# Varying a nanobody against RuvC

The target is RuvC, a nuclease that resolves Holliday junctions. The site combines a strand, nearby helices and a loop bearing both hydrophobic and acidic residues.

Target sequence: MGKYLYGLDLSLSCTGVTIYDLEEKEFVYIGSLNTEKVKKKKDLYHNALKLKDIHDWLKGLKEKFPPQIVTIERGFSRFNTATQTIYRVHGIANLLFHDVNQIYYPPKTVKEAIYKGDATKAQVQKIIRNNFVYIEFENEDESDSFAVALTYLIKNDLIKFEKPIVEKKKRKTKETKKGKAKLEDF

Starting nanobody, the first lead: QVQLVESGGGMVQPGGSLRLSCAASGFIFDYTKMSWVRRAPGKGPEWVSTISSDGGWTSYADSVKGRFTISRDNAKNTLYLQMNSLKPEDTALYYCARAAINIDDDDRDHWGQGTQVTVSS

Structure prediction before any mutation:
């Protein structure tokens, strides 16, 4: 069996997963789980049923694609209800992958690896699309998980990736323009 | 070892139809998002269509939308492309492919031999 890299975009409503074969150097899974389909059951906490579905799904993936490394996008640092809900999903993933190296990336780190720290999701997706013969995402959670996995690959020089020059009103260093394309050239 | 074997190509007149097949082995097909990609003479690869692992979601290039239908049979590890209303510009070598392939990837192990589709008067 090959060794696999996971990219996780964790949320209760829709979790995205991207899986890359580190030995064969190819993406083998890009998918998401939408928990809006989870049926309510009498006398049970509905969010627990959603969490169970996410757990069972991730467990099935772990069995099919044994991970070497799991990369996870860090959520917001504010302590509110939305943040609490997201981190319940993180707890499930942390427990399930307890025997695997887990690396957290802030959202700004993911964007910076692909383009720049304040990049829009549309800019990130455009740059990703221009680096592949094809890539199609069913939804934003797939593309977000792909960006997380891709961040690991780029930062460790495991994939050839071209990103546009970050332009400023004033000149940056002359070296940053050498052999690089601008965003509009993508 | 991953194998992708395309078949069903041939020569047809404009307006004709063909059905391509891709027999897959050596990977977990029913977990794999699959695509059709084509390469016209003297041109680089062009994405045609993608289907989700369970077949529930599909996407098409604008140039083939409404004419081509991607499908899969996970029990047979087979991907299909139904091509209707064929045009001369559809002439190409057609490949099936997994997930995503980097533009700078020269590794031919990701590609099968392809199946030739020729549309001419």

All structures and outcomes here are computed, not measured in an assay. Numbering is sequential along each chain and follows no antibody scheme. Residues belong to the binder unless marked as the target's.

## 1. What does W57Y do?

Prediction: This change is expected to reduce affinity. In CDR2, W57 lies against target E136, F137 and E138. Tyrosine reaches only the last, suggesting that the larger ring covers this stretch better. The starting design remains the current lead.

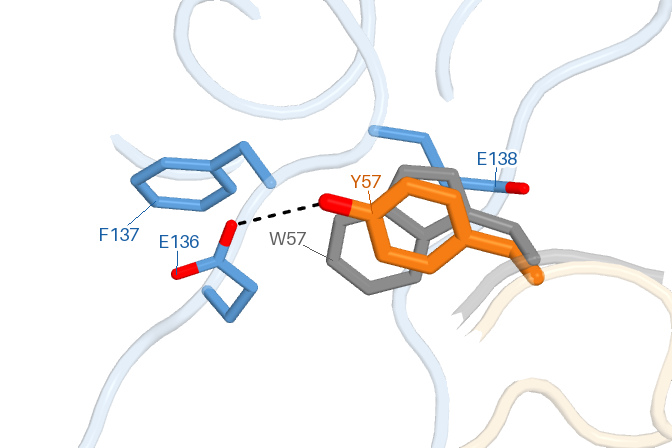
W57Y beside target E136, F137 and E138, with the old side chain gray, the new one orange and the target blue. The close-ups each come from a single predicted structure, whose polar contacts are dashed; the text follows the consensus of the predictions, so the two can differ.

## 2. How does I101F+I103L fare?

Prediction: The pair is expected to reduce affinity and is dropped. These CDR3 isoleucines make backbone hydrogen bonds with target V133 and N131, respectively, and both bonds vanish. Beta-branched residues may better support an extended backbone, though neither change is isolated.

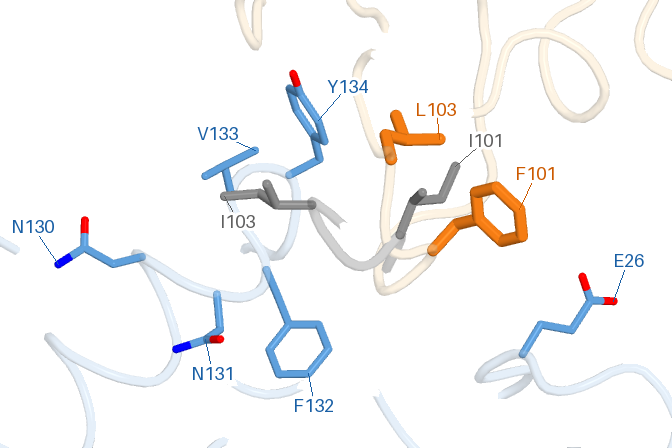
I101F+I103L near target N131, V133 and Y134.

## 3. What follows from I101S?

Prediction: Reduced affinity is expected, so the current lead stands. Serine still touches target Y134, but the backbone bond to target V133 goes, as does R98's bond to target Y134. A small polar residue probably holds the loop less securely.

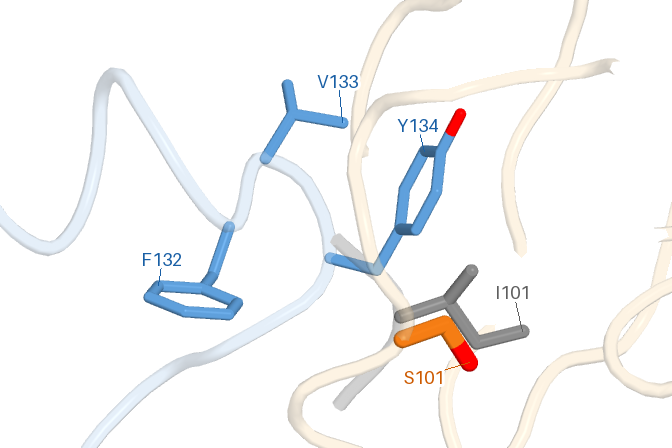
I101S beside target F132, V133 and Y134.

## 4. What about N102P?

Prediction: N102P is expected to enhance affinity, and this variant becomes the current lead. Proline keeps the contact with target F132 but gives up a hydrogen bond to the backbone of target K160. The contacts do not explain the gain; proline may stiffen CDR3 in a useful shape.

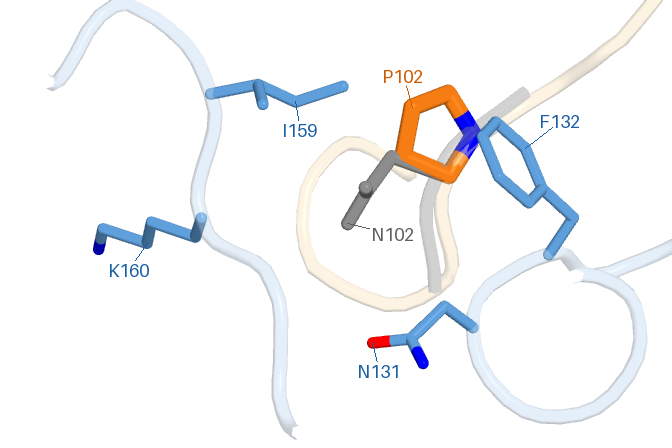
N102P near target F132, I159 and K160.

## 5. How does I103R+D104G compare?

Prediction: Together they are expected to enhance affinity, and both are kept. R103 retains the backbone bond with target N131 and adds hydrogen bonds to the backbone of target N130 and F132. G104 loses contact with target K160 but removes a negative charge near target E162. Either the new bonds or the relieved repulsion could be responsible.

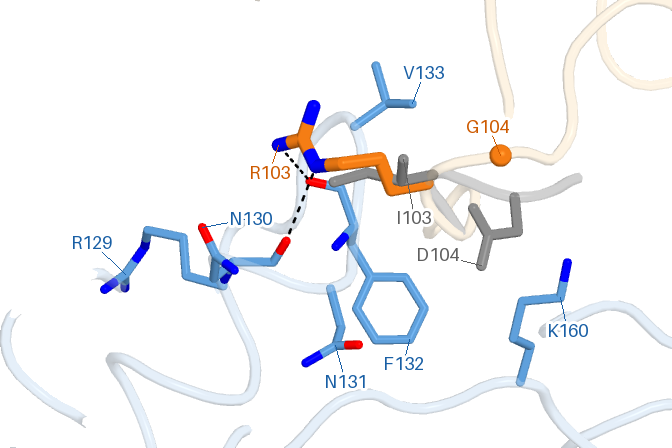
I103R+D104G near target N130, N131, F132 and K160.

## 6. What does I101Y do?

Prediction: It is expected to reduce affinity sharply, leaving the current lead in place. Tyrosine keeps the backbone bond with target V133 but trades packing against target V133 and Y134 for target E26. R98 also loses its bond to target Y134, so the ring seems poorly accommodated in this setting.

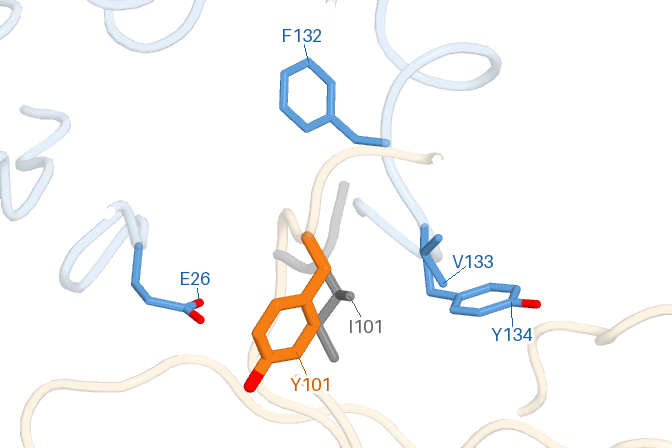
I101Y among target E26, V133 and Y134.

## 7. What comes of S52N+A99V+I101Y+D105N?

Prediction: Enhanced affinity is expected, and all four changes enter the current lead. N52 in CDR2 gains a hydrogen bond to target E138. Where alanine met only target F27, V99 also reaches target V28 and I30. N105 merely grazes target K160.

Y101 now rests against target V133 and Y134 and bonds to the backbone of both. Since I101Y alone fares poorly, its companions probably reposition it or outweigh its cost, but none can be credited individually.

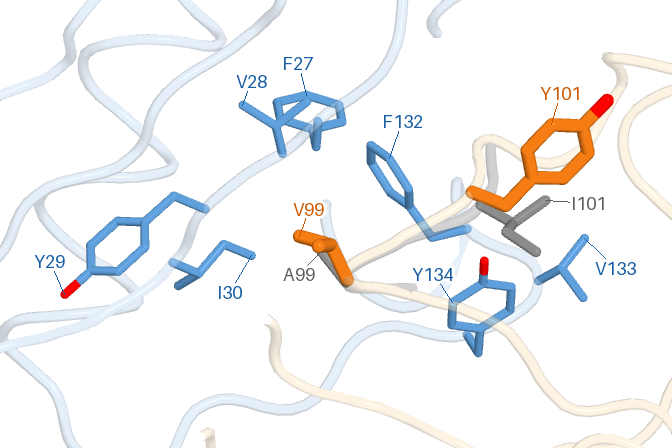
A99V+I101Y with target F27, V28, I30, V133 and Y134.

## 8. How does Y31L fare?

Prediction: Leucine is expected to enhance affinity and is carried forward. This CDR1 position still meets target Y29, K64 and F65, though no longer target L61. K33 regains a hydrogen bond to the backbone of target E136, lost in variant 7. The smaller hydrophobic residue may let CDR1 settle better.

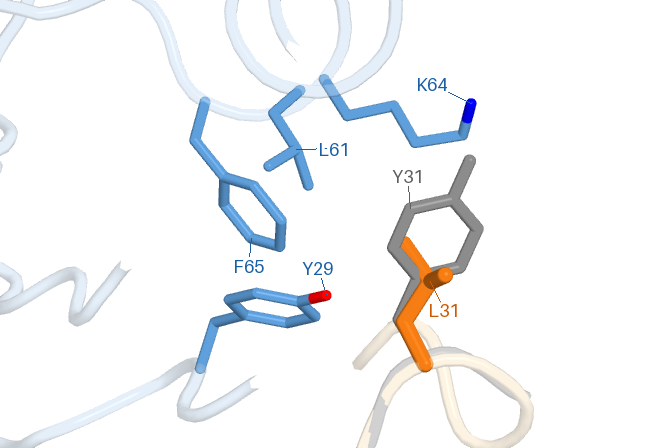
Y31L against target Y29, L61, K64 and F65.

## 9. What about L31Y+V99P+A100V+R103V?

Prediction: This set is expected to reduce affinity greatly and is discarded. P99 loses valine's close fit along target F27 to I30, and V103 lacks arginine's bonds to target N130 and F132. V100 adds contact with target F146, while L31Y undoes the previous gain. The damage may have several sources.

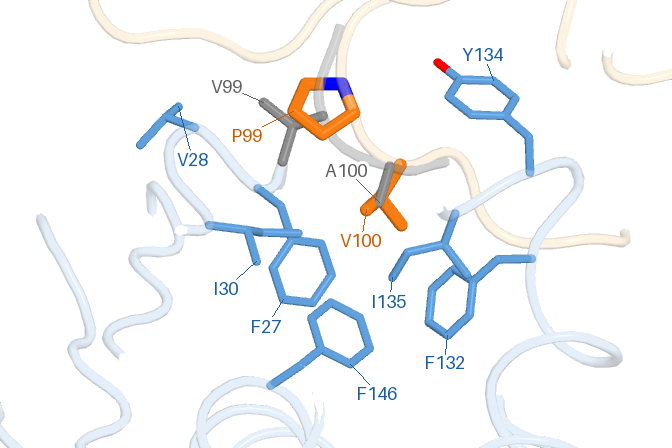
V99P+A100V near target F27, I30, F132 and F146.

## 10. What follows from A100G?

Prediction: A large reduction in affinity is expected, so alanine stays. Its methyl group nestles among target F27, F132 and I135, which glycine only brushes. Neighboring V99 also loses target F27 and V28. Glycine probably leaves a hydrophobic gap and loosens the loop.

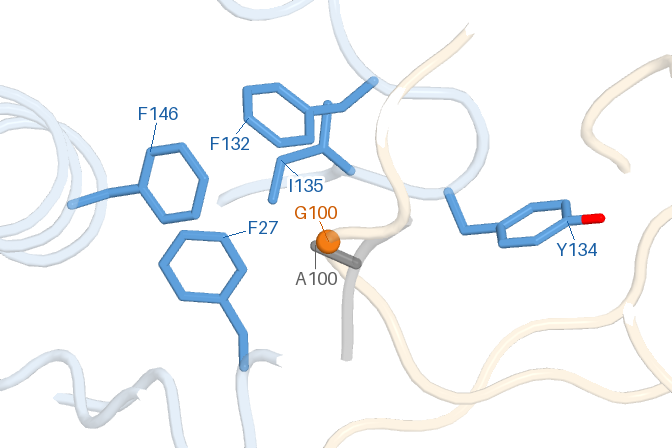
A100G among target F27, F132 and I135.

## 11. What does L31E do?

Prediction: Glutamate is expected to reduce affinity markedly, and the current lead keeps leucine. E31 forms a salt bridge with target K64 but abandons target Y29 and F65. Both leucine and tyrosine touch those rings, suggesting that nonpolar contact matters more here than charge pairing.

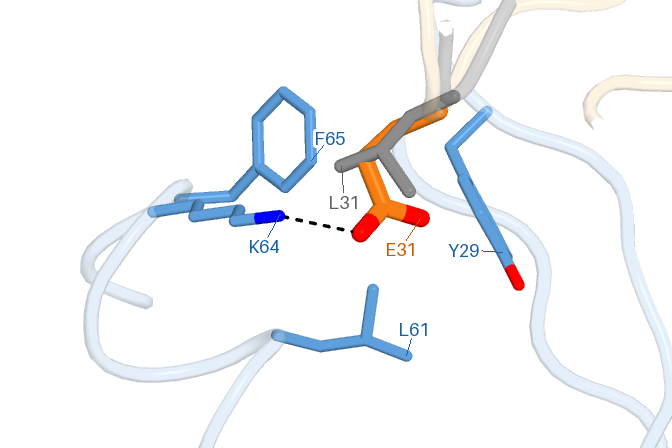
L31E beside target Y29, K64 and F65.

## 12. How does I28L+R98L compare?

Prediction: The two are expected to reduce affinity strongly; neither is kept. L28 in CDR1 preserves contact with target K64 and F65. L98 in CDR3 retains the backbone hydrogen bond to target Y134 but loses the salt bridge with target E26. That loss is the likelier cause, although the pair does not isolate it.

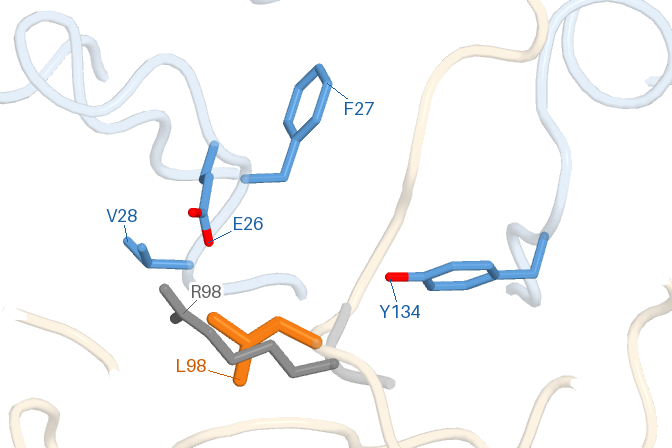
R98L near target E26 and Y134.

## 13. What comes of R98T?

Prediction: R98T is expected to reduce affinity steeply, so arginine remains. Threonine cannot form the salt bridge with target E26, which may explain the drop. No reliable binding arrangement emerges, so its own contacts are unknown.

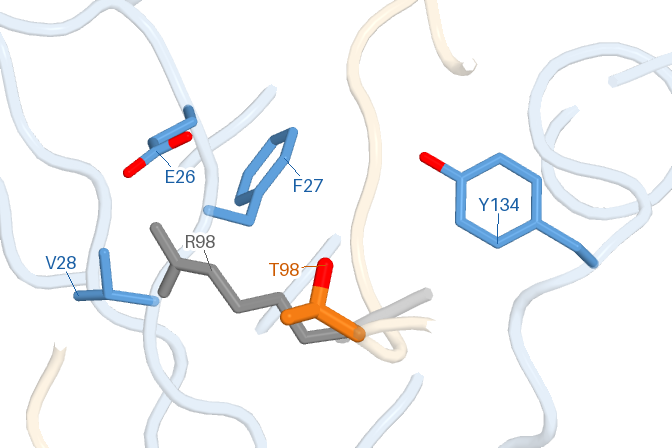
R98T with target E26, F27 and Y134.

## 14. How does Y101D+P102V fare?

Prediction: Greatly reduced affinity is expected, and the current lead holds. D101 loses tyrosine's packing and backbone bonds at target V133 and Y134. V102 loses target I159 and only skims target F132. A charge beside hydrophobic residues and a less rigid loop could both contribute.

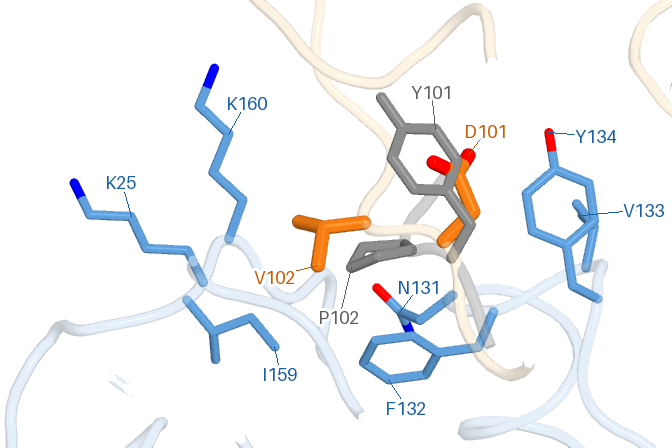
Y101D+P102V near target F132, V133, Y134 and I159.

## 15. What about A100T+Y101N?

Prediction: This pair is expected to reduce affinity severely and is set aside. T100 leaves target F27 and I135, while N101 loses the backbone bonds to target V133 and Y134. These polar side chains seem ill suited to the hydrophobic patch, though their effects cannot be separated.

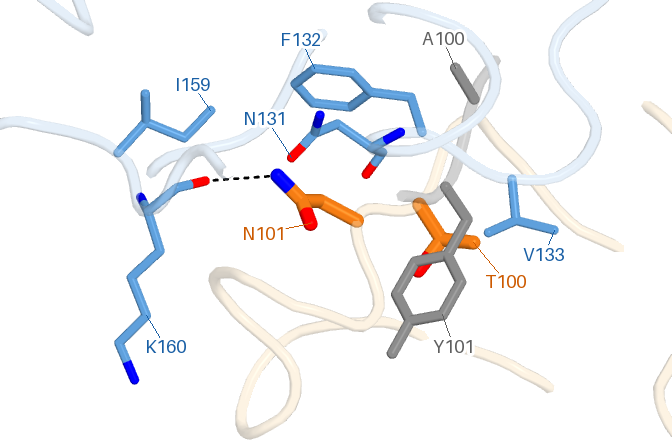
A100T+Y101N near target N131, F132 and V133, with the old binder laid onto the new pose.

## 16. What follows from K33L+T50V+S59G+N105E?

Prediction: The combination is expected to reduce affinity drastically and is not adopted. In the current lead, K33 forms a salt bridge with target E142 and bonds to the backbone of target E136, a residue T50 also touches. S59 and N105 hardly meet the target. Losing the lysine is a plausible cause, but the variant cannot be placed with confidence, and no change is isolated.

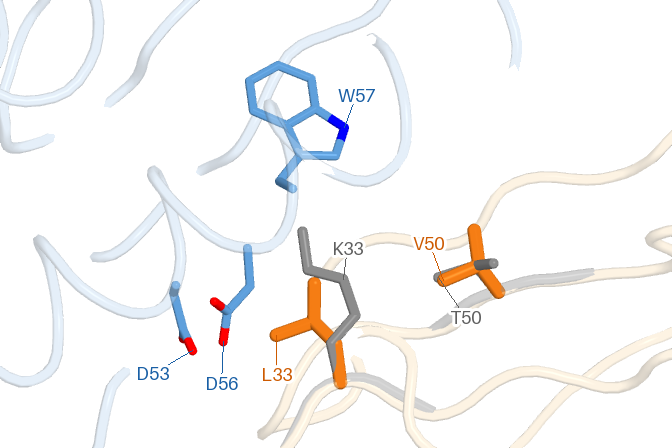
K33L+T50V near target D53, D56 and W57, with the old binder laid onto the new pose.

## What this target wants from a binder

The best design is variant 8, carrying Y31L+S52N+A99V+I101Y+N102P+I103R+D104G+D105N. Its interface is confidently modelled, and its predicted affinity is far above that of the start.

Final sequence: QVQLVESGGGMVQPGGSLRLSCAASGFIFDLTKMSWVRRAPGKGPEWVSTINSDGGWTSYADSVKGRFTISRDNAKNTLYLQMNSLKPEDTALYYCARVAYPRGNDDRDHWGQGTQVTVSS

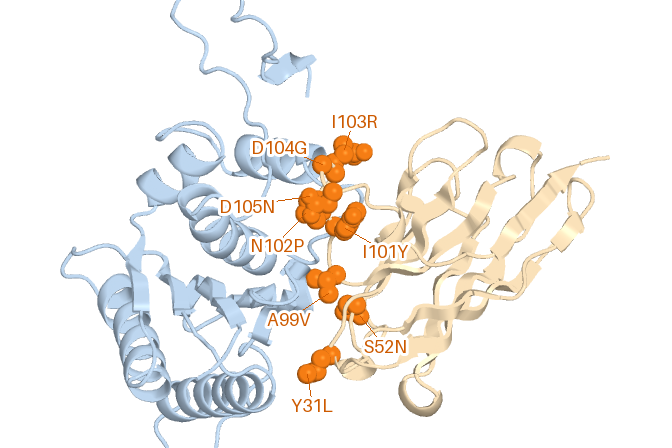
The final complex, with the target pale blue, the binder pale orange and side chains that differ from the start as orange spheres.

The predictions favor a CDR3 that combines hydrophobic packing with backbone bonds. V99 covers target F27 to I30, A100 fits among target F27, F132 and I135, and P102 meets target F132 and I159. Y101 and R103 bond along target N130 to Y134, with tyrosine favored only alongside its accompanying changes.

Around this core, they favor leucine at 31 against target Y29 and F65, tryptophan at 57 over target E136 to E138, and probably positive charges at 98 and 33 facing target E26 and E142. They disfavor glycine at 100, small polar residues at 101, glutamate at 31 and loss of arginine at 98.